# Side-chain recognition between a minibinder and the chaperone NapD

The target was NapD from Xanthomonadaceae, possibly a single domain of it: MSDPRPEWHVASLVVRHRPEARDALAAAVATTDGLELAMQEDTCSVLLQESDGTRGLMASIDVLQAVAGVMAVNLVYHHAEPTSAIDRDLAPADTRTQDTTGATA

The starting design was an 80-residue minibinder: SRRREVAAEKLEAIKAQGRKALAEYSGVSEEEIAEMDRRADEMMEEKEEEWIRMSLRDRIRALIIMAHEVAFRFLSERRQ

Structure prediction before any mutation:
Amino acid sequence: MSDPRPEWHVASLVVRHRPEARDALAAAVATTDGLELAMQEDTCSVLLQESDGTRGLMASIDVLQAVAGVMAVNLVYHHAEPTSAIDRDLAPADTRTQDTTGATA
Amino acid sequence: SRRREVAAEKLEAIKAQGRKALAEYSGVSEEEIAEMDRRADEMMEEKEEEWIRMSLRDRIRALIIMAHEVAFRFLSERRQ
């Protein structure tokens, strides 16, 4: 039975590009699952990339490198967690009101 | 609570790794990034209610985004 626990991978990518590639890059990001535009300047854009593994990250990098005018795609940060861990609230949502049974200070 | 303590340790490790990665990408020293982290923490206090309701995923994403914003702002001030 399956044992690959799904993992959540997040990465930041810094893309250096010509100024005229800015809009095409933004469009490629908007149409690519897992990519999100975090910041964009005339020749440098910062993206977040989420995936379930390094293959998804590589696929995103390939998409970005294919955009005309993109000069470099650099992976700046990469982090992974088990997917089951990242969607849980880290603090009870304020946290004791609705479920008062068992909540104590 | 144990969950909060574990989550806080994990978030601190992510922050420390993010500082190192940003220093390499931006050319700003880790000490300067650490000062920028203090400024970012002050900004987060203004949004504390929203922050404490966020999942680990949302907090990690927010930390990464804020680190890039602080580095970009710092670089812009230094270049001009």

The site centred on NapD's β-strands, where W8, V10, V14, V46, L48, V76 and Y77 offered nonpolar surface alongside the acidic E36, E50 and E81. It extended to a helix and loop carrying I86, D87 and L90. The binder met this surface mainly with its first and third helices.

All structures and outcomes here are computed predictions, untested by experiment. Each candidate was made from the parent sequence, the best design up to that point, and compared with it. Replacements and numbered positions always belong to the binder.

## 1. Positions 54 and 57

The first candidate combined M to R at position 54 with R to V at position 57. M54 grazed NapD L90, while R57 lay against NapD W8 and I86, paired with E50 and D87, and shared a backbone hydrogen bond with I86. The candidate ranked worse, and no reliable binding geometry emerged. Losing the salt bridges was a plausible cause, though neither replacement was isolated.

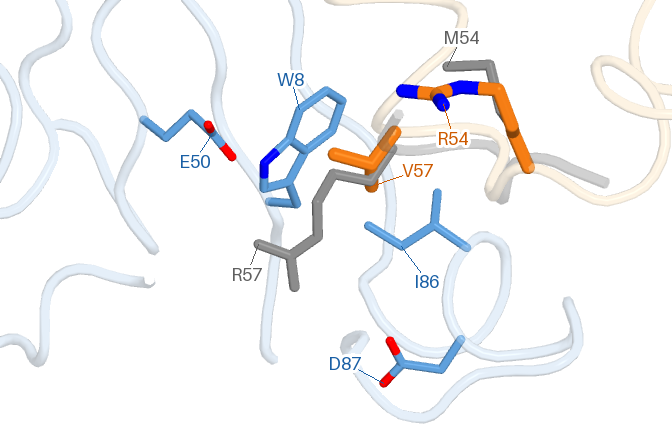
R to V at position 57 and M to R at position 54 near NapD W8, E50, I86 and D87, with old side chains gray, new ones orange and target residues blue. Throughout, dashed lines are the polar contacts of just the one model drawn; the discussion ignores those that don't recur across predictions.

## 2. Positions 57 and 61

R to M at position 57 accompanied R to D at position 61. Both arginines had touched NapD W8 and paired with E50, and R61 also reached NapD E36 and L48. The modelled interaction got weaker, leaving the binder's placement uncertain. This acidic patch probably needed positive partners and may have repelled the aspartate.

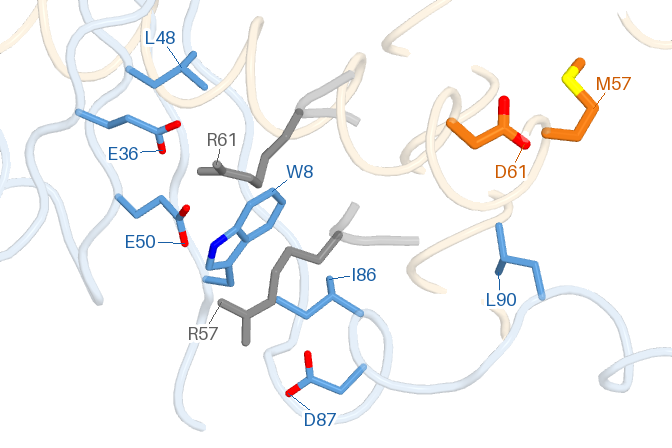
R to M at position 57 and R to D at position 61, overlaid on the parent's pose near NapD W8, E36, E50 and D87.

## 3. Position 61

R to P at position 61 changed only the third-helix partner of NapD E36 and E50. It scored below the parent sequence and could not be placed with confidence. Proline both removes the charge and disrupts helical hydrogen bonding, so either effect could have been responsible.

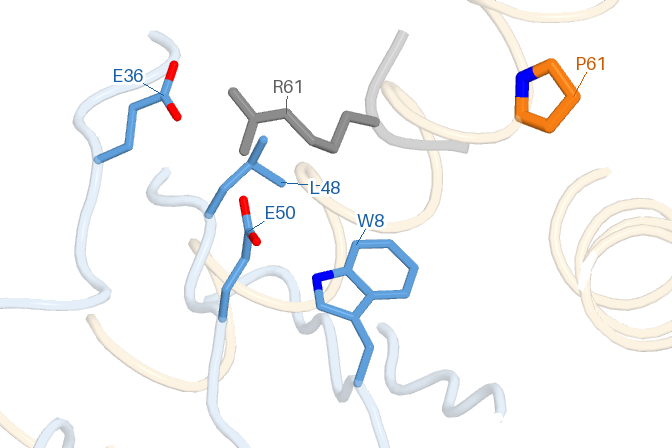
R to P at position 61, overlaid on the parent's pose near NapD W8, E36, L48 and E50.

## 4. Position 56

L to A at position 56 shortened a third-helix residue that touched NapD I86 and L90 and bonded to the I86 backbone. The candidate was predicted to bind more weakly, with no dependable pose. Because alanine can form the same backbone bond, the leucine's nonpolar bulk probably mattered.

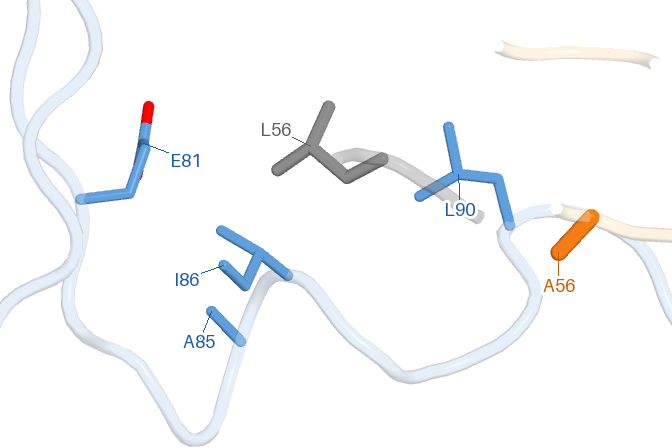
L to A at position 56, overlaid on the parent's pose near NapD A85, I86 and L90.

## 5. Position 18

G to A at position 18 added a methyl group where the first helix scarcely reached NapD Y77. The modelled interface improved greatly, and this became the parent sequence. Alanine rested against Y77, and binder I65 gained contact with NapD A38, although binder R57 lost its bridge to D87. The methyl group likely filled a gap while steadying the helix.

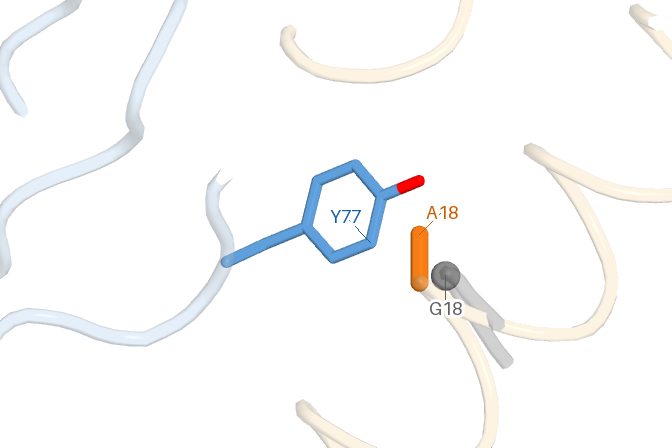
G to A at position 18 beside NapD Y77.

## 6. Positions 14 and 51

I to Y at position 14 came with W to F at position 51. I14 had lain against NapD Y77 and H79, whereas W51, in the second helix, had no persistent target contact. The candidate ranked far worse. Tyrosine hydrogen-bonded to NapD H79 and E81 but left Y77, and binder I60 lost contact with H79. The new bonds may not have repaid the lost packing, though position 51 could also have contributed.

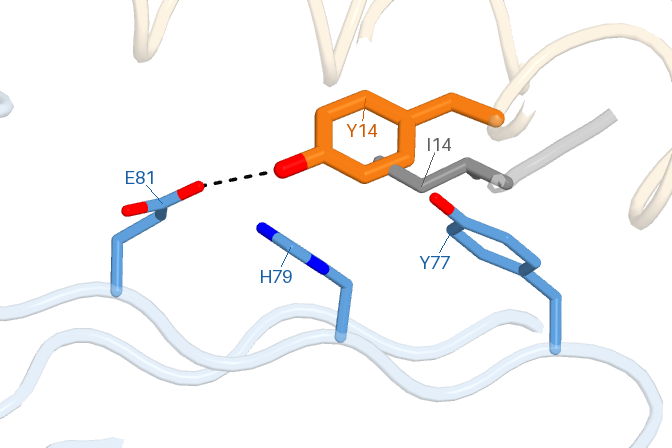
I to Y at position 14 beside NapD Y77, H79 and E81.

## 7. Positions 25 and 60

Y to H at position 25 was paired with I to D at position 60. The tyrosine had covered NapD V14, N74 and V76, and the isoleucine had met NapD W8 and H79. The modelled interface deteriorated sharply, and no trustworthy pose remained. Burying a carboxylate beside W8 was a likely penalty, but could not be separated from the histidine's effect.

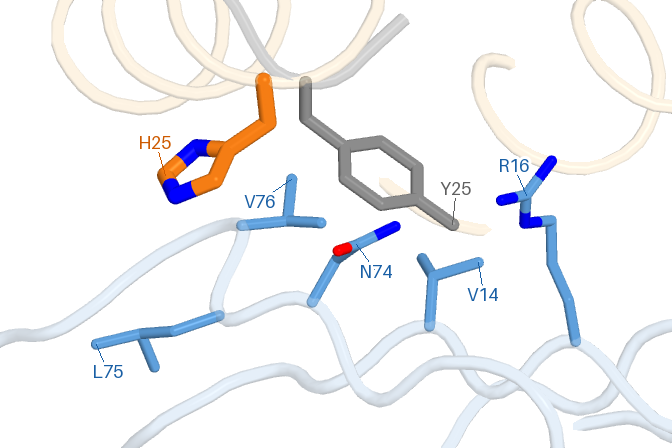
Y to H at position 25 near NapD V14, N74 and V76.

## 8. Position 14

I to L at position 14 moved a branch in the side chain adjoining NapD Y77 and H79. This candidate scored far below the parent sequence. Leucine kept both neighbours and binder R57 regained its bridge to NapD D87, so the contacts did not explain the drop. Precise shape may have mattered.

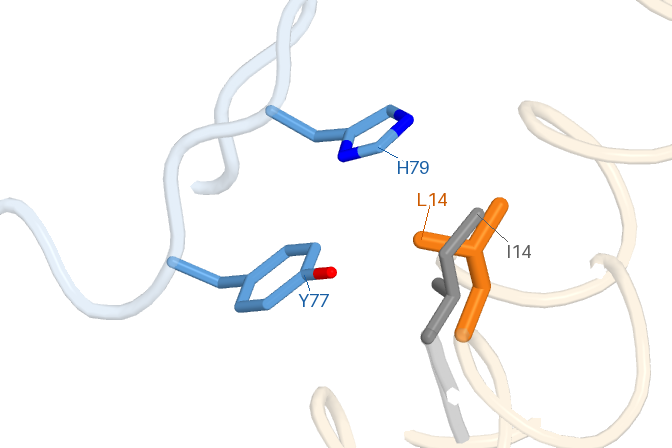
I to L at position 14 beside NapD Y77 and H79.

## 9. Position 25

Y to W at position 25 enlarged the ring lying over NapD V14, N74 and V76. The ranking was essentially unchanged, and the parent sequence was retained. Tryptophan touched both valines but not N74, suggesting room for a larger ring with no net reward.

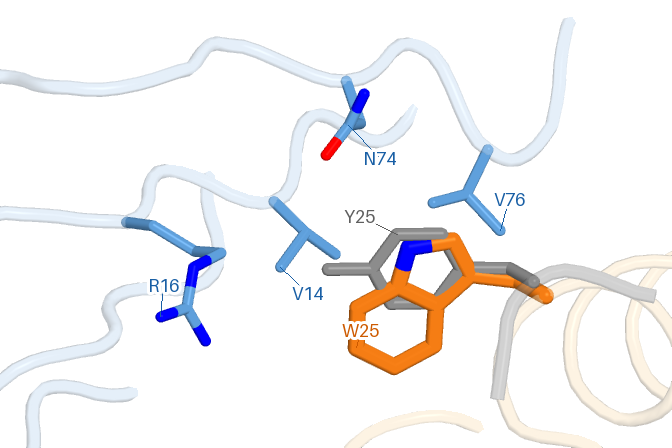
Y to W at position 25 near NapD V14, N74 and V76.

## 10. Position 10

K to Y at position 10 exchanged a first-helix lysine that lay along NapD E81 and formed a salt bridge with it. Predicted binding was weaker. The new tyrosine found no lasting partner, and a hydrogen bond gained between binder Y25 and NapD N74 apparently did not offset the missing charge pair.

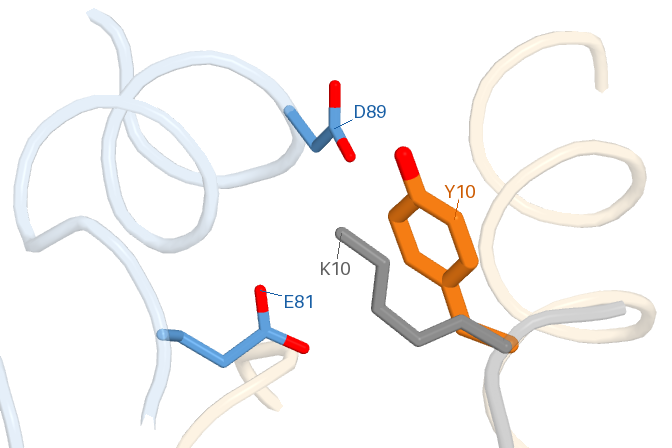
K to Y at position 10 near NapD E81 and D89.

## 11. Positions 54 and 56

M to K at position 54 joined L to V at position 56. In this parent, the loop methionine had no consistent target contact and the leucine touched NapD I86. The candidate ranked far worse, with its placement unresolved. Like alanine earlier, valine may have been too short, although the lysine's role remained unknown.

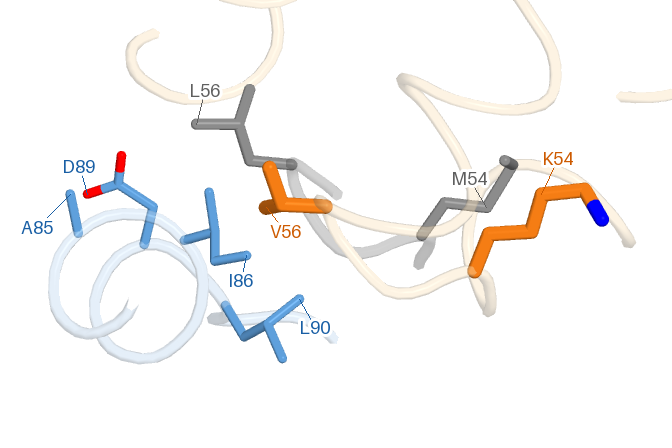
L to V at position 56 and M to K at position 54 near NapD A85, I86 and L90.

## 12. Position 25

Y to D at position 25 substituted a small acid for the ring against NapD V14, N74 and V76. The modelled interaction weakened. Aspartate reached only V76, and probably covered this largely nonpolar patch poorly.

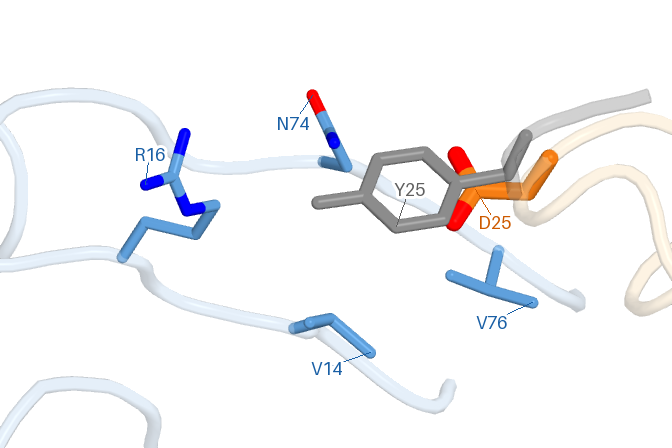
Y to D at position 25 near NapD V14, N74 and V76.

## 13. Position 18

A to V at position 18 enlarged the side chain resting on NapD Y77. The candidate was predicted to bind more tightly and became the parent sequence. Valine kept the same partner, presumably filling the space beside the ring more completely.

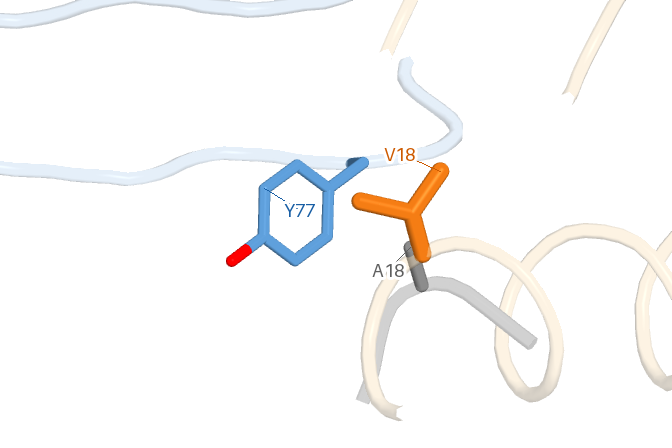
A to V at position 18 beside NapD Y77.

## 14. Positions 17 and 64

Q to M at position 17 accompanied I to L at position 64. The glutamine had touched and hydrogen-bonded to NapD Y77, while the isoleucine sat among NapD V10, L48 and Y77. The pair scored below the parent sequence. Both new residues kept those neighbours, but the bond to Y77 disappeared. That loss may have contributed, as may the altered branching at position 64.

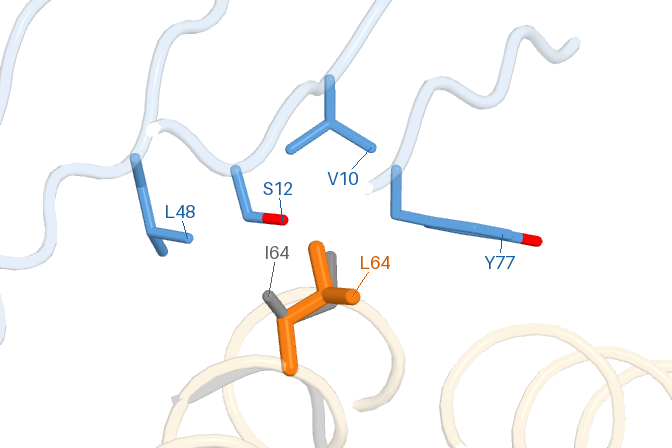
I to L at position 64 near NapD V10, L48 and Y77.

## 15. Positions 14 and 18

I to Y at position 14 was combined with V to G at position 18. Both old residues had touched NapD Y77, and the isoleucine also met H79. The modelled interaction became much weaker. The binder shifted, tyrosine bonded to NapD E81, glycine hardly reached Y77, and binder Q17 lost its hydrogen bond. Together, the replacements appeared to dismantle the packing around Y77.

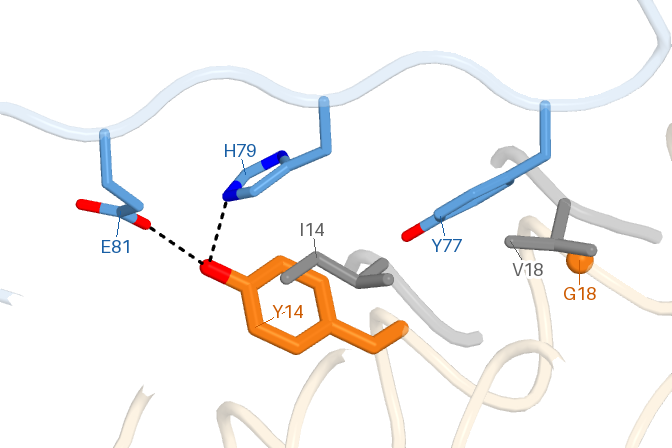
I to Y at position 14 and V to G at position 18 near NapD Y77, H79 and E81.

## 16. Positions 17 and 55

Q to I at position 17 came with S to M at position 55. The glutamine had bonded to NapD Y77, and the loop serine only brushed NapD L90. The candidate ranked worse. Isoleucine touched Y77 without a hydrogen bond, and methionine skimmed NapD I86 through D89. The pose shifted, separating binder I14 from Y77 and H79 and breaking binder K10's salt bridge. Either replacement could have prompted the movement.

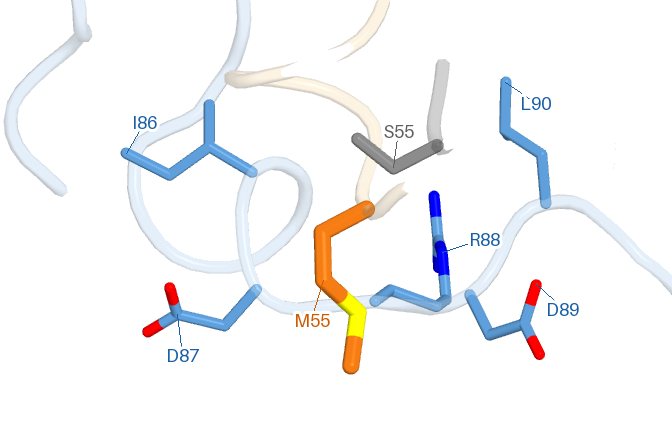
S to M at position 55 near NapD I86 through L90.

## 17. Positions 58 and 72

The third helix received D to E at position 58 and F to M at position 72. The aspartate had no stable target partner, while the phenylalanine touched NapD M39, C44 and V46. The modelled interface improved, and both replacements were carried forward. Methionine lay against NapD M39 and E41, and glutamate remained unengaged. Binder R3, R59 and H68 gained contacts with NapD R88, L90 and V76, respectively. A flexible methionine may have eased the fit, or glutamate may have stabilized the helix.

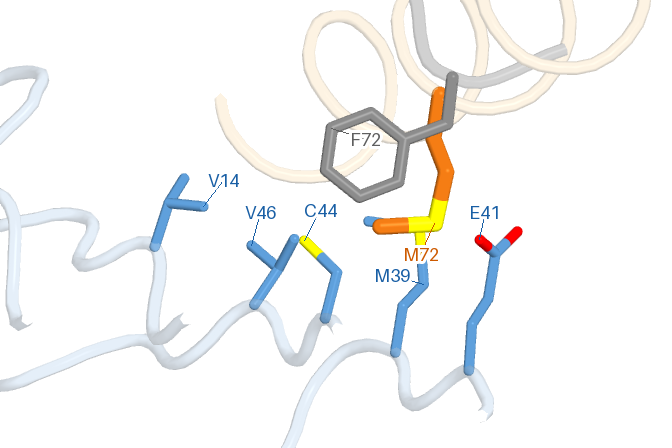
F to M at position 72 near NapD M39, E41, C44 and V46.

## 18. Position 17

Q to R at position 17 changed only the hydrogen-bonding partner of NapD Y77. The candidate was predicted to bind more weakly. Arginine touched the ring without forming the bond. Methionine and isoleucine had done likewise, supporting the inference that glutamine's polar contact was useful.

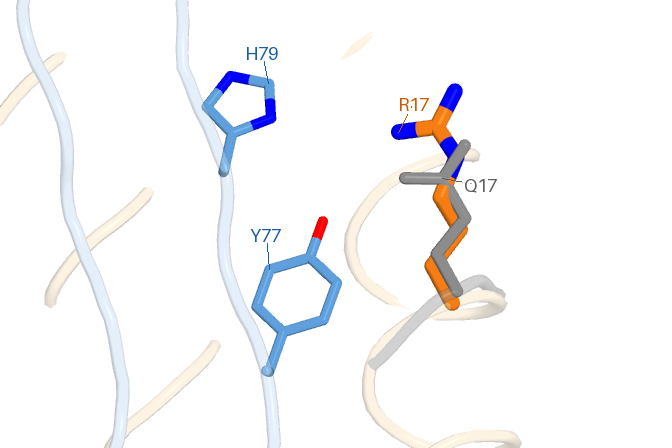
Q to R at position 17 near NapD Y77 and H79.

## 19. Positions 14 and 25

I to V at position 14 was paired with Y to F at position 25. The isoleucine had touched NapD Y77 and H79, while the tyrosine covered NapD V14, N74 and V76 and hydrogen-bonded to R16. The candidate scored above the parent sequence and succeeded it. Both new residues preserved the packing, so the bond to R16 appeared dispensable. Valine also retained isoleucine's β-branching, unlike leucine or tyrosine. The contacts did not explain the gain, and neither replacement could be credited alone.

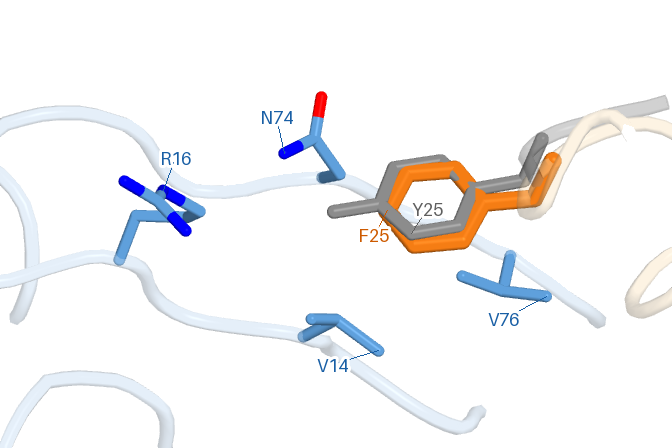
Y to F at position 25 near NapD V14, R16, N74 and V76.

## The resulting design and what NapD favored

Candidate 19 was the best design overall: SRRREVAAEKLEAVKAQVRKALAEFSGVSEEEIAEMDRRADEMMEEKEEEWIRMSLRERIRALIIMAHEVAMRFLSERRQ

It ranked far better than the starting design and had a confidently predicted interface. It carried V at positions 14 and 18, F at 25, E at 58 and M at 72.

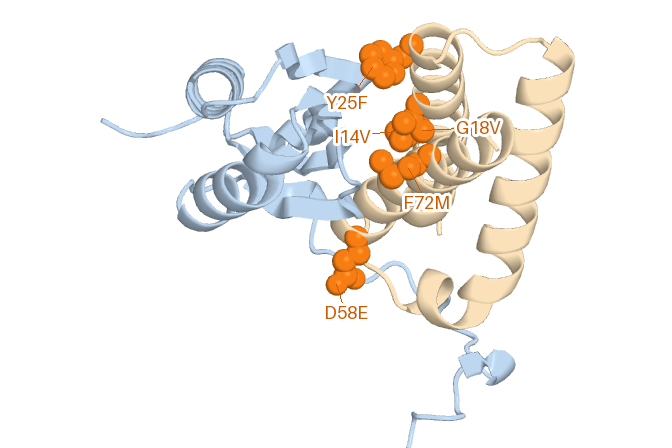
The final complex, with NapD pale blue, the binder pale orange and side chains differing from the start as orange spheres.

On the binder's first helix, the predictions favored close packing around NapD Y77: a β-branched residue at position 14, a hydrogen-bonding glutamine at 17, and valine over alanine over glycine at 18. They also favored lysine at 10 opposite NapD E81 and a hydrophobic aromatic ring at 25 over NapD V14 and V76.

On the third helix, they favored leucine at 56 against NapD I86. Mostly paired replacements suggested keeping arginines at 57 and 61 by NapD's acidic patch and isoleucines at 60 and 64 on its strands. Methionine at 72 and glutamate at 58 were supported only together.

The predictions argued against removing those positive charges, shortening position 56, placing aspartate against nonpolar surface or proline within the helix, and using leucine or tyrosine at position 14, even where tyrosine added hydrogen bonds.